Shaping a helical minibinder against FliT

A tryptophan flanked by aliphatic and acidic side chains is the landmark of this site on FliT, a bacterial flagellar protein. The starting design is a 78-residue minibinder that lays its third helix across the target's helices. All structures and outcomes here come from computational prediction, so real binding could behave differently.

Target: MASGAKLLALYDAILAISQQMREHAQADEWDALVDKELERRQLVAALRTELEIAPSPLNPAEQTQSETTIKAILSLDEETRKLAERWMGELGEKLGSIKTSRRLQNTYLAP

Starting design: EEEEEEEGSDEEEEREVRRLKRRIRSLAEGMSPDNRDFALELLEEAGNNLEVLKAVSEFVARIFVKEGAEEQPAVFKQ

Modelled complex:
Amino acid sequence: MASGAKLLALYDAILAISQQMREHAQADEWDALVDKELERRQLVAALRTELEIAPSPLNPAEQTQSETTIKAILSLDEETRKLAERWMGELGEKLGSIKTSRRLQNTYLAP
Amino acid sequence: EEEEEEEGSDEEEEREVRRLKRRIRSLAEGMSPDNRDFALELLEEAGNNLEVLKAVSEFVARIFVKEGAEEQPAVFKQ
């Protein structure tokens, strides 16, 4: 497989997993979400290796496609991150009522 | 029923406690040093309390996902 095609395939696979992760976050399915993040990290590691071997193997059209895919991934990740942050406040209050560390309260319960 | 409930509950609780601790440690190893230490602190404070471990696991899972969303974009900016 040509280096550019392999890179684009990795971006597409990461996008697909990121979409599933956002869906899991919306459905409050955090165990499934964590499992998908672990899968995504393997793909990102492969991506990092490919970029080290052949940095910038893409022609202009492939570069534009990758940028579009990357923007979609980043948008999905931002949405997933916000969903994670929203629930952390509620969980932190629950943990605080059970007498947990001051670091939990200062780091995650304060705005 | 009483025999089954007591024995099954203790064994199931012990297995779930071990499962949750393993899960929390695994997630922590995938985090930045600061958040890893924080997650392990929460784990230590939870001890063997199943209810607290469940809450810690949910909280740590969200930290793990949040960091993943923040770290992976850095690869794209190289």

At the outset, binder V65 and R62 rest against that tryptophan, target W30. Binder F59 lies on target M88, L91 and L95, while binder F76 sits in a hydrophobic pocket around target Y11. Each step makes substitutions in the binder and is compared with the working design, the best one so far.

Step 1. L42W+E58M+G68Y is predicted to be strongly deleterious. The model no longer places the binder with confidence, so there are no new contacts to interpret. Binder G68 lies close to target E37, R40 and R41, where a tyrosine may not fit. However, L42W also adds bulk near target L104, and E58M alters a side chain resting on target L91, so no single cause stands out.

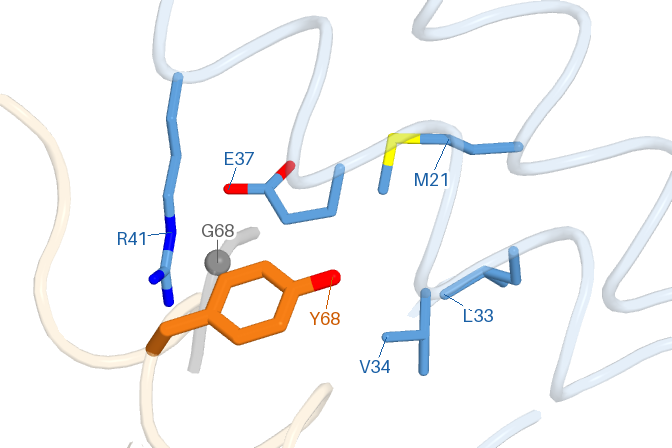
G68Y near target V34, E37 and R41, with the old side chain in gray, the new one in orange and target residues in blue. The close-ups each come from a single predicted structure, whose polar contacts are dashed; some don't hold up in repeat predictions, and the text doesn't count them.

Step 2. With A69I, the modelled interface improves. This third-helix alanine only grazes target R40, D77 and R81, whereas isoleucine settles against D77, T80 and R81. Binder V75 also gains contact with target R48. Polar residues have carbon-rich stretches that a hydrophobic neighbor can cover, and isoleucine probably fills space that alanine leaves empty. A69I enters the working design.

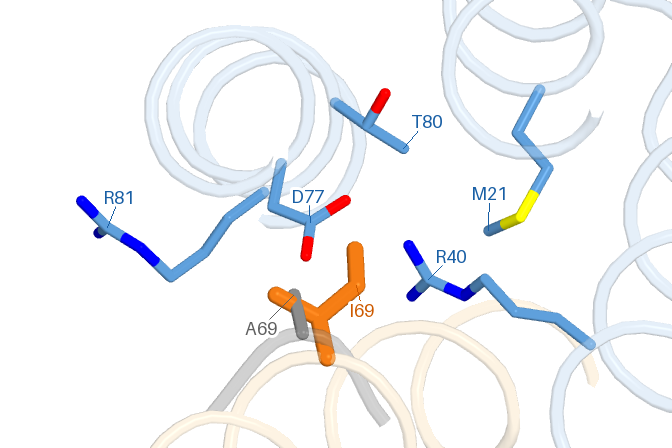
A69I beside target D77, T80 and R81.

Step 3. F38M+V65H+V75Y makes the modelled interface deteriorate sharply. Histidine at binder 65 forms a hydrogen bond to target E37 but gives up valine's contact with W30. Tyrosine at 75 keeps target V44 and loses L47 and R48. Methionine at 38 reaches target L104 and Y108, but the backbone hydrogen bonds from binder G30 and F64 to target R41 disappear. The new contacts apparently cannot make up for the losses, though the blame cannot be divided among the three.

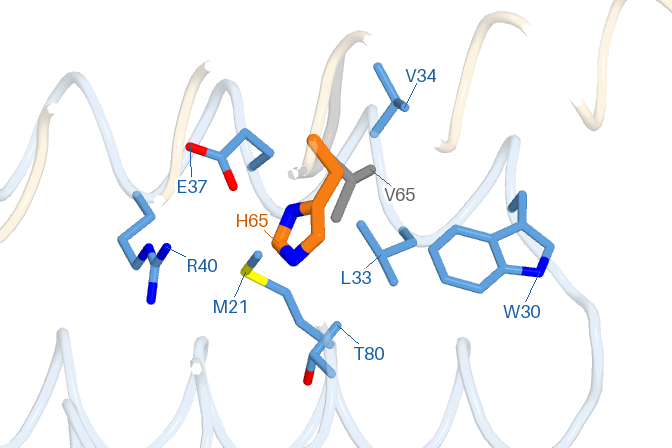
V65H among target W30, L33, E37 and T80.

Step 4. E45M+F59L+I69F is predicted to be deleterious by a wide margin. Leucine at binder 59 retains target M88 but loses L91 and L95, and position 45 stays at the fringe. Phenylalanine at 69 adds target M21 and R40 to the isoleucine's partners, yet binder R62, V65 and V75 each lose a contact. The larger ring may be wedging the helix out of place, although it is not tested alone.

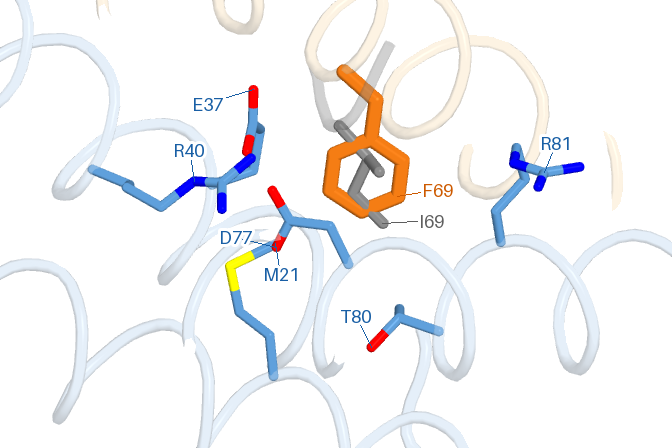
I69F with target M21, R40, D77, T80 and R81.

Step 5. V65I is predicted to be neutral. Isoleucine keeps valine's contacts with target W30 and L33 and extends to V34 and E37, while binder V75 loses target R48. The patch evidently has room for another carbon, with no clear net gain. The working design keeps valine for now.

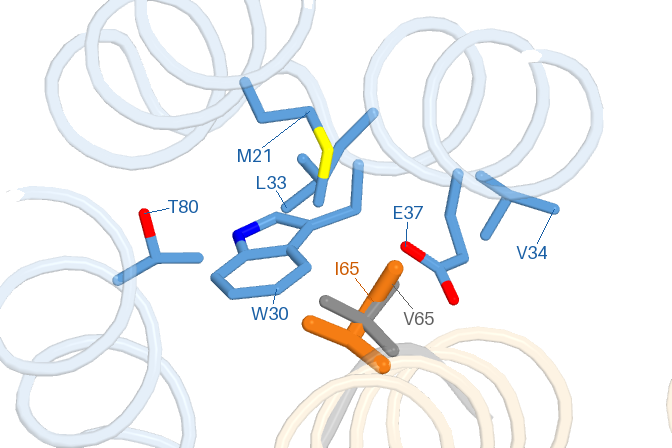
V65I against target W30, L33, V34 and E37.

Step 6. The modelled interface deteriorates with E41L+K66R+F76V. Binder F76, near the C-terminus, touches target Y11, I14, L47, I70, I73 and L74, and valine reaches only L74. Arginine at 66 touches target E85 and M88 but lacks the lysine's salt bridge to E85. Position 41 has no stable partner either way. The emptied pocket is the likeliest cause, with the lost salt bridge possibly contributing.

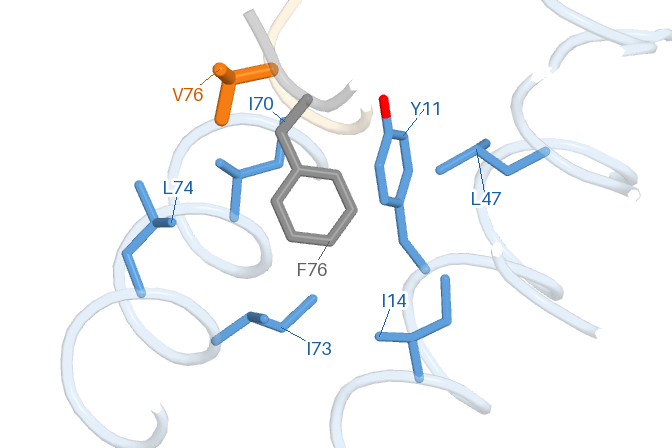
F76V in the pocket of target Y11, I14, L47, I70, I73 and L74.

Step 7. E41R leaves the modelled interface essentially unchanged. Binder E41, on the second helix, pairs with target R103 in the starting model, but has no lasting contact in the working design. Arginine finds none either, which probably explains why reversing the charge matters so little.

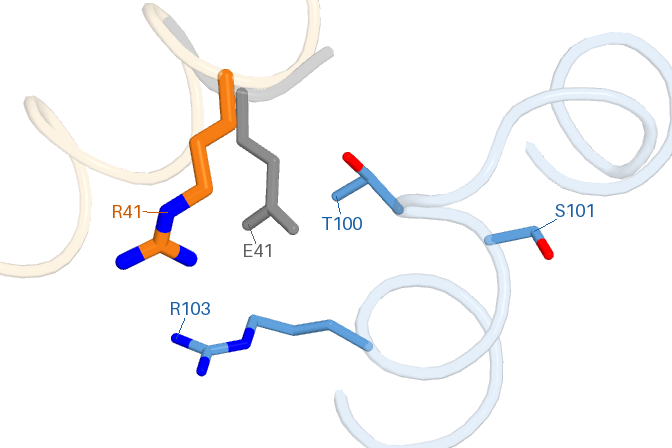
E41R near target T100, S101 and R103.

Step 8. Q72L is predicted to be beneficial. The third-helix glutamine makes hydrogen bonds to target R40 and D77 and touches V44. Leucine keeps only the V44 contact, and binder E45 gains contact with target K99. Hydrogen bonds near a surface compete with water and often contribute little, so a nonpolar partner for V44 may be worth more. Leucine also favors helix formation. Q72L is carried forward.

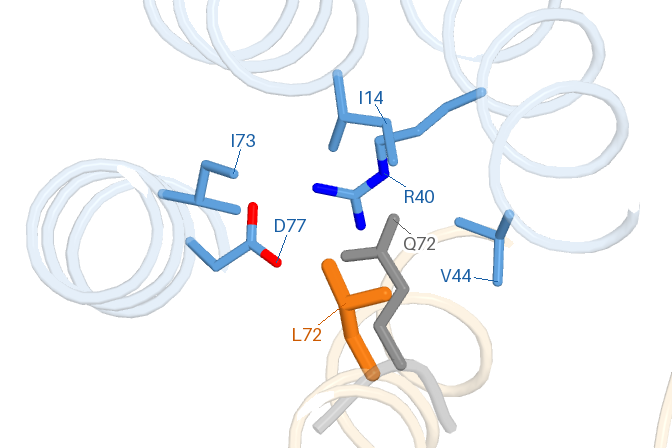
Q72L beside target R40, V44 and D77.

Step 9. For E45K+A46L+F64T, the predicted effect is neutral. Lysine at binder 45 loses the salt bridge to target K99, while leucine at 46 gains target I98 and T100. Threonine at 64 gives up the ring's contacts with target V34, E37, L38 and R41, but preserves the backbone hydrogen bond to R41. Gains on the second helix may offset these losses, so this does not show that F64 is dispensable. None of the three is kept.

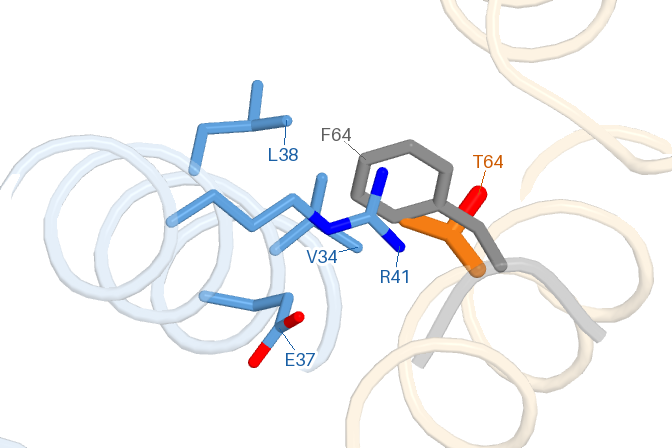
F64T facing target V34, E37, L38 and R41.

Step 10. F76N on its own is predicted to be deleterious. Asparagine forms a hydrogen bond to target Y11 but abandons the hydrophobic contacts with L47, I70, I73 and L74. Binder L72 also shifts from target V44 to I73. A small polar amide seems a poor replacement for a ring in this greasy pocket, which supports the suspicion about F76V in step 6.

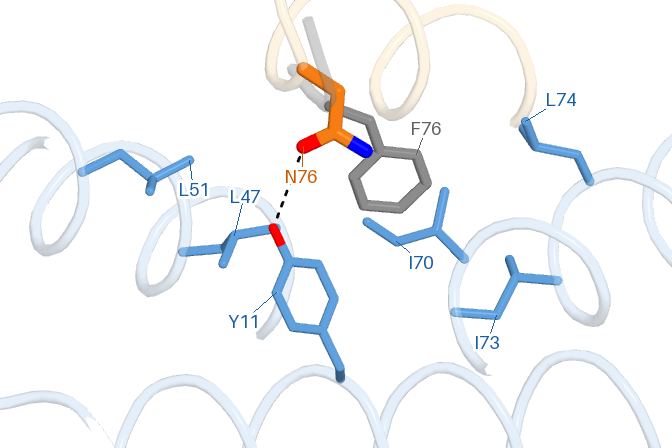
F76N among target Y11, L47, I70, I73 and L74.

Step 11. After R23Y+A61K+V65I, the modelled interface improves. Tyrosine at binder 23, on the first helix, gives up arginine's salt bridges to target D31 and D35 and makes only glancing contact. Lysine at 61 takes over the pairing with D31 from the third helix, and lays its stem on target W30 and V34, where alanine hardly reaches. Isoleucine at 65 adds target E37. Lysine's fit to this mixed aromatic and acidic patch is an appealing explanation, especially as V65I alone is neutral in step 5, but the gain belongs to the set. All three join the working design.

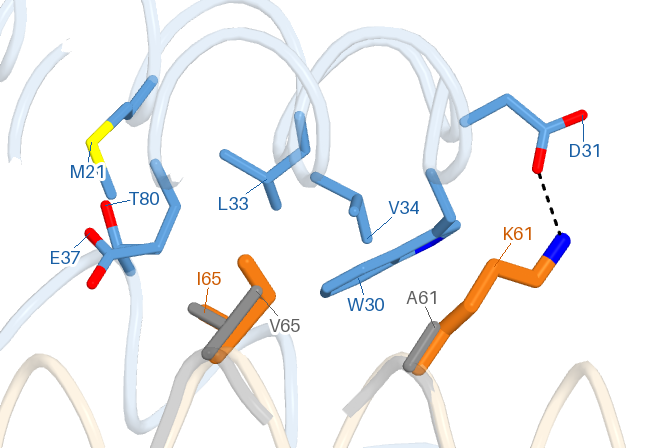
V65I and A61K around target W30, D31, L33, V34 and E37.

Step 12. N49D+E71Q+K77L is predicted to be neutral. Binder position 49 is in a loop, and 71 and 77 are on the third helix. None has a persistent target contact before or after, so their changes in charge probably have little to act on.

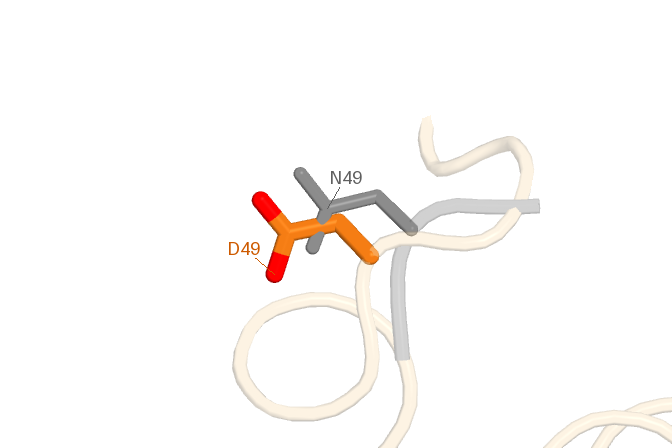
N49D, with no target residue near enough to be drawn.

Step 13. V52A makes no appreciable difference to the modelled interface. At this early position in the third helix, alanine still touches target I98, as valine does, and binder A55 picks up target K94. A methyl group appears sufficient here.

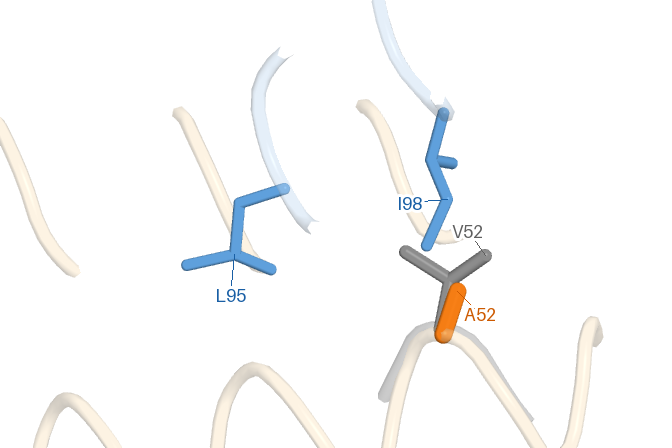
V52A next to target L95 and I98.

Step 14. Taken alone, K77L is predicted to be neutral. Neither lysine nor leucine engages the target, consistent with step 12. Although it directly follows binder F76, this position does not share the pocket, so added hydrophobicity apparently buys nothing.

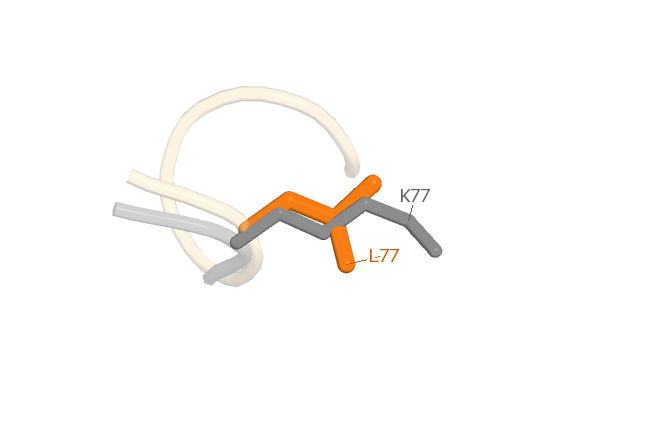
K77L, with no target residue within drawing range.

Step 15. The modelled interface holds level with P33K+A55V+F76L. Leucine at binder 76 loses target L47 but keeps Y11, I70, I73 and L74, much more of the pocket than valine or asparagine retains. Valine at 55 extends alanine's contact with target L95 to L91, K94 and I98, and position 33 stays out of contact. Leucine looks like a workable pocket residue, although A55V could be masking a cost. The working design keeps F76.

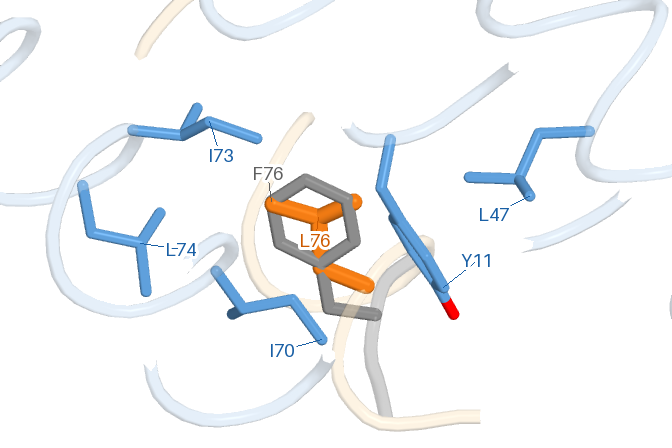
F76L with target Y11, L47, I70, I73 and L74.

Step 16. L72G is predicted to be deleterious. Without a side chain, binder position 72 scarcely reaches target V44, though binder V75 gains target L47. Glycine also tends to destabilize helices. Read alongside step 8, this suggests that leucine contributes something of its own, through packing, helix stability or both, beyond removing a polar group.

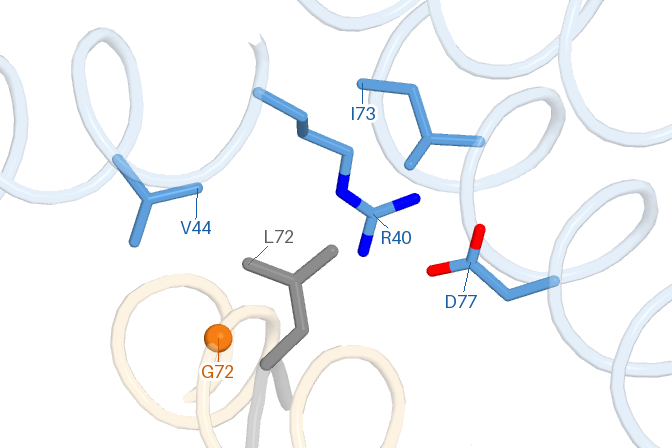
L72G near target R40, V44 and I73.

Step 17. The prediction for E51D is neutral. Both acidic side chains lack a stable target partner at this spot early in the third helix. Binder V75 gains target L47, a distant shift that the substitution does not readily explain.

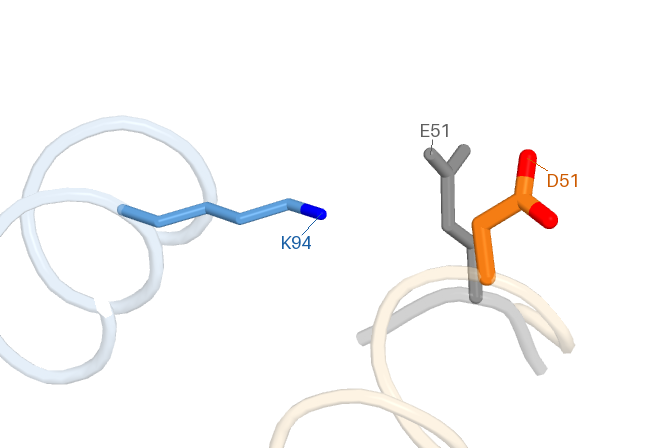
E51D in the vicinity of target K94.

Step 18. With L27A+F64T+V75A, the modelled interface deteriorates. Threonine at binder 64 again keeps only the backbone hydrogen bond to target R41. Alanine at 75 loses target V44 while keeping R48, and alanine at 27 loses a marginal contact with V34. Binder K61 also slips off target W30, and binder R62 loses its salt bridge to target D28. Unlike in step 9, no new contact compensates, so the combined loss of hydrophobic bulk is a plausible cause.

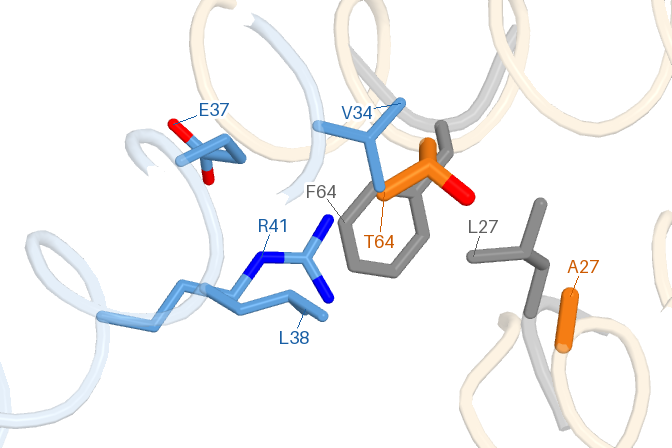
F64T and L27A around target V34, E37, L38 and R41.

Step 19. F59L is predicted to be neutral. Leucine maintains the phenylalanine's contacts with target M88, L91 and L95, suggesting that this surface needs a sizable hydrophobe but not necessarily a ring. The collapse in step 4 therefore more likely involves I69F or E45M, though the working design has changed since then.

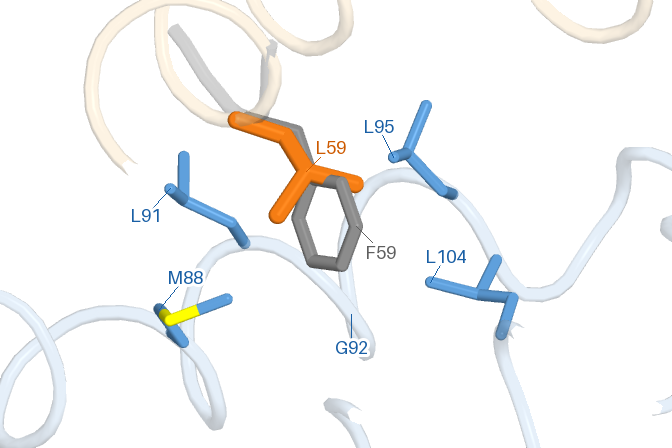
F59L against target M88, L91 and L95.

The best design overall is the one reached in step 11, carrying R23Y+A61K+V65I+A69I+Q72L. Its interface is modelled with confidence and is predicted to be far better than that of the starting design.

Final design: EEEEEEEGSDEEEEREVRRLKRYIRSLAEGMSPDNRDFALELLEEAGNNLEVLKAVSEFVKRIFIKEGIEELPAVFKQ

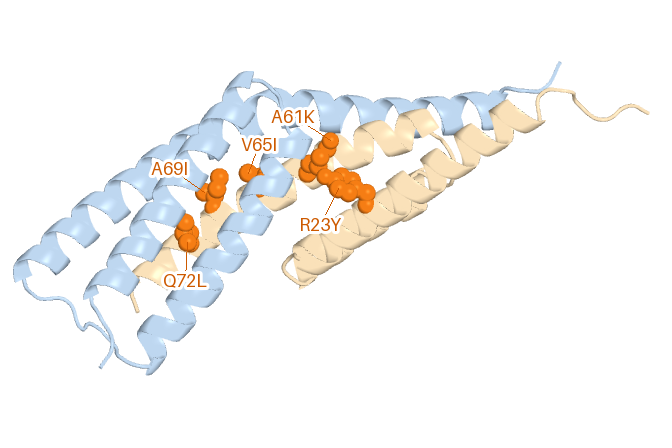
The final complex, with the target in pale blue, the binder in pale orange and side chains that differ from the start as orange spheres.

For this target, the predictions favor a long helix with well-fitted hydrophobic side chains along one face. Binder 76 wants phenylalanine, or possibly leucine, in the pocket around target Y11. Isoleucine suits binder 69 against target D77, T80 and R81, and leucine suits 72 against V44. Valine or isoleucine fits binder 65 beside target W30, and phenylalanine or leucine fits 59 on M88, L91 and L95. Binder F64 and V75 are probably worth keeping, as are the backbone hydrogen bonds to target R41.

The best model surrounds that core with salt bridges, from binder K61, R62 and K66 to target D31, D28 and E85 respectively. The predictions argue against a small or polar residue at binder 76, glycine at 72, and trimming several hydrophobic contacts at once. Aromatic rings at binder 68, 69 and 75 and histidine at 65 are also suspect, though each appears only in combination. Substitutions at binder positions without steady contacts, such as 41, 51 and 77, are expected to offer little.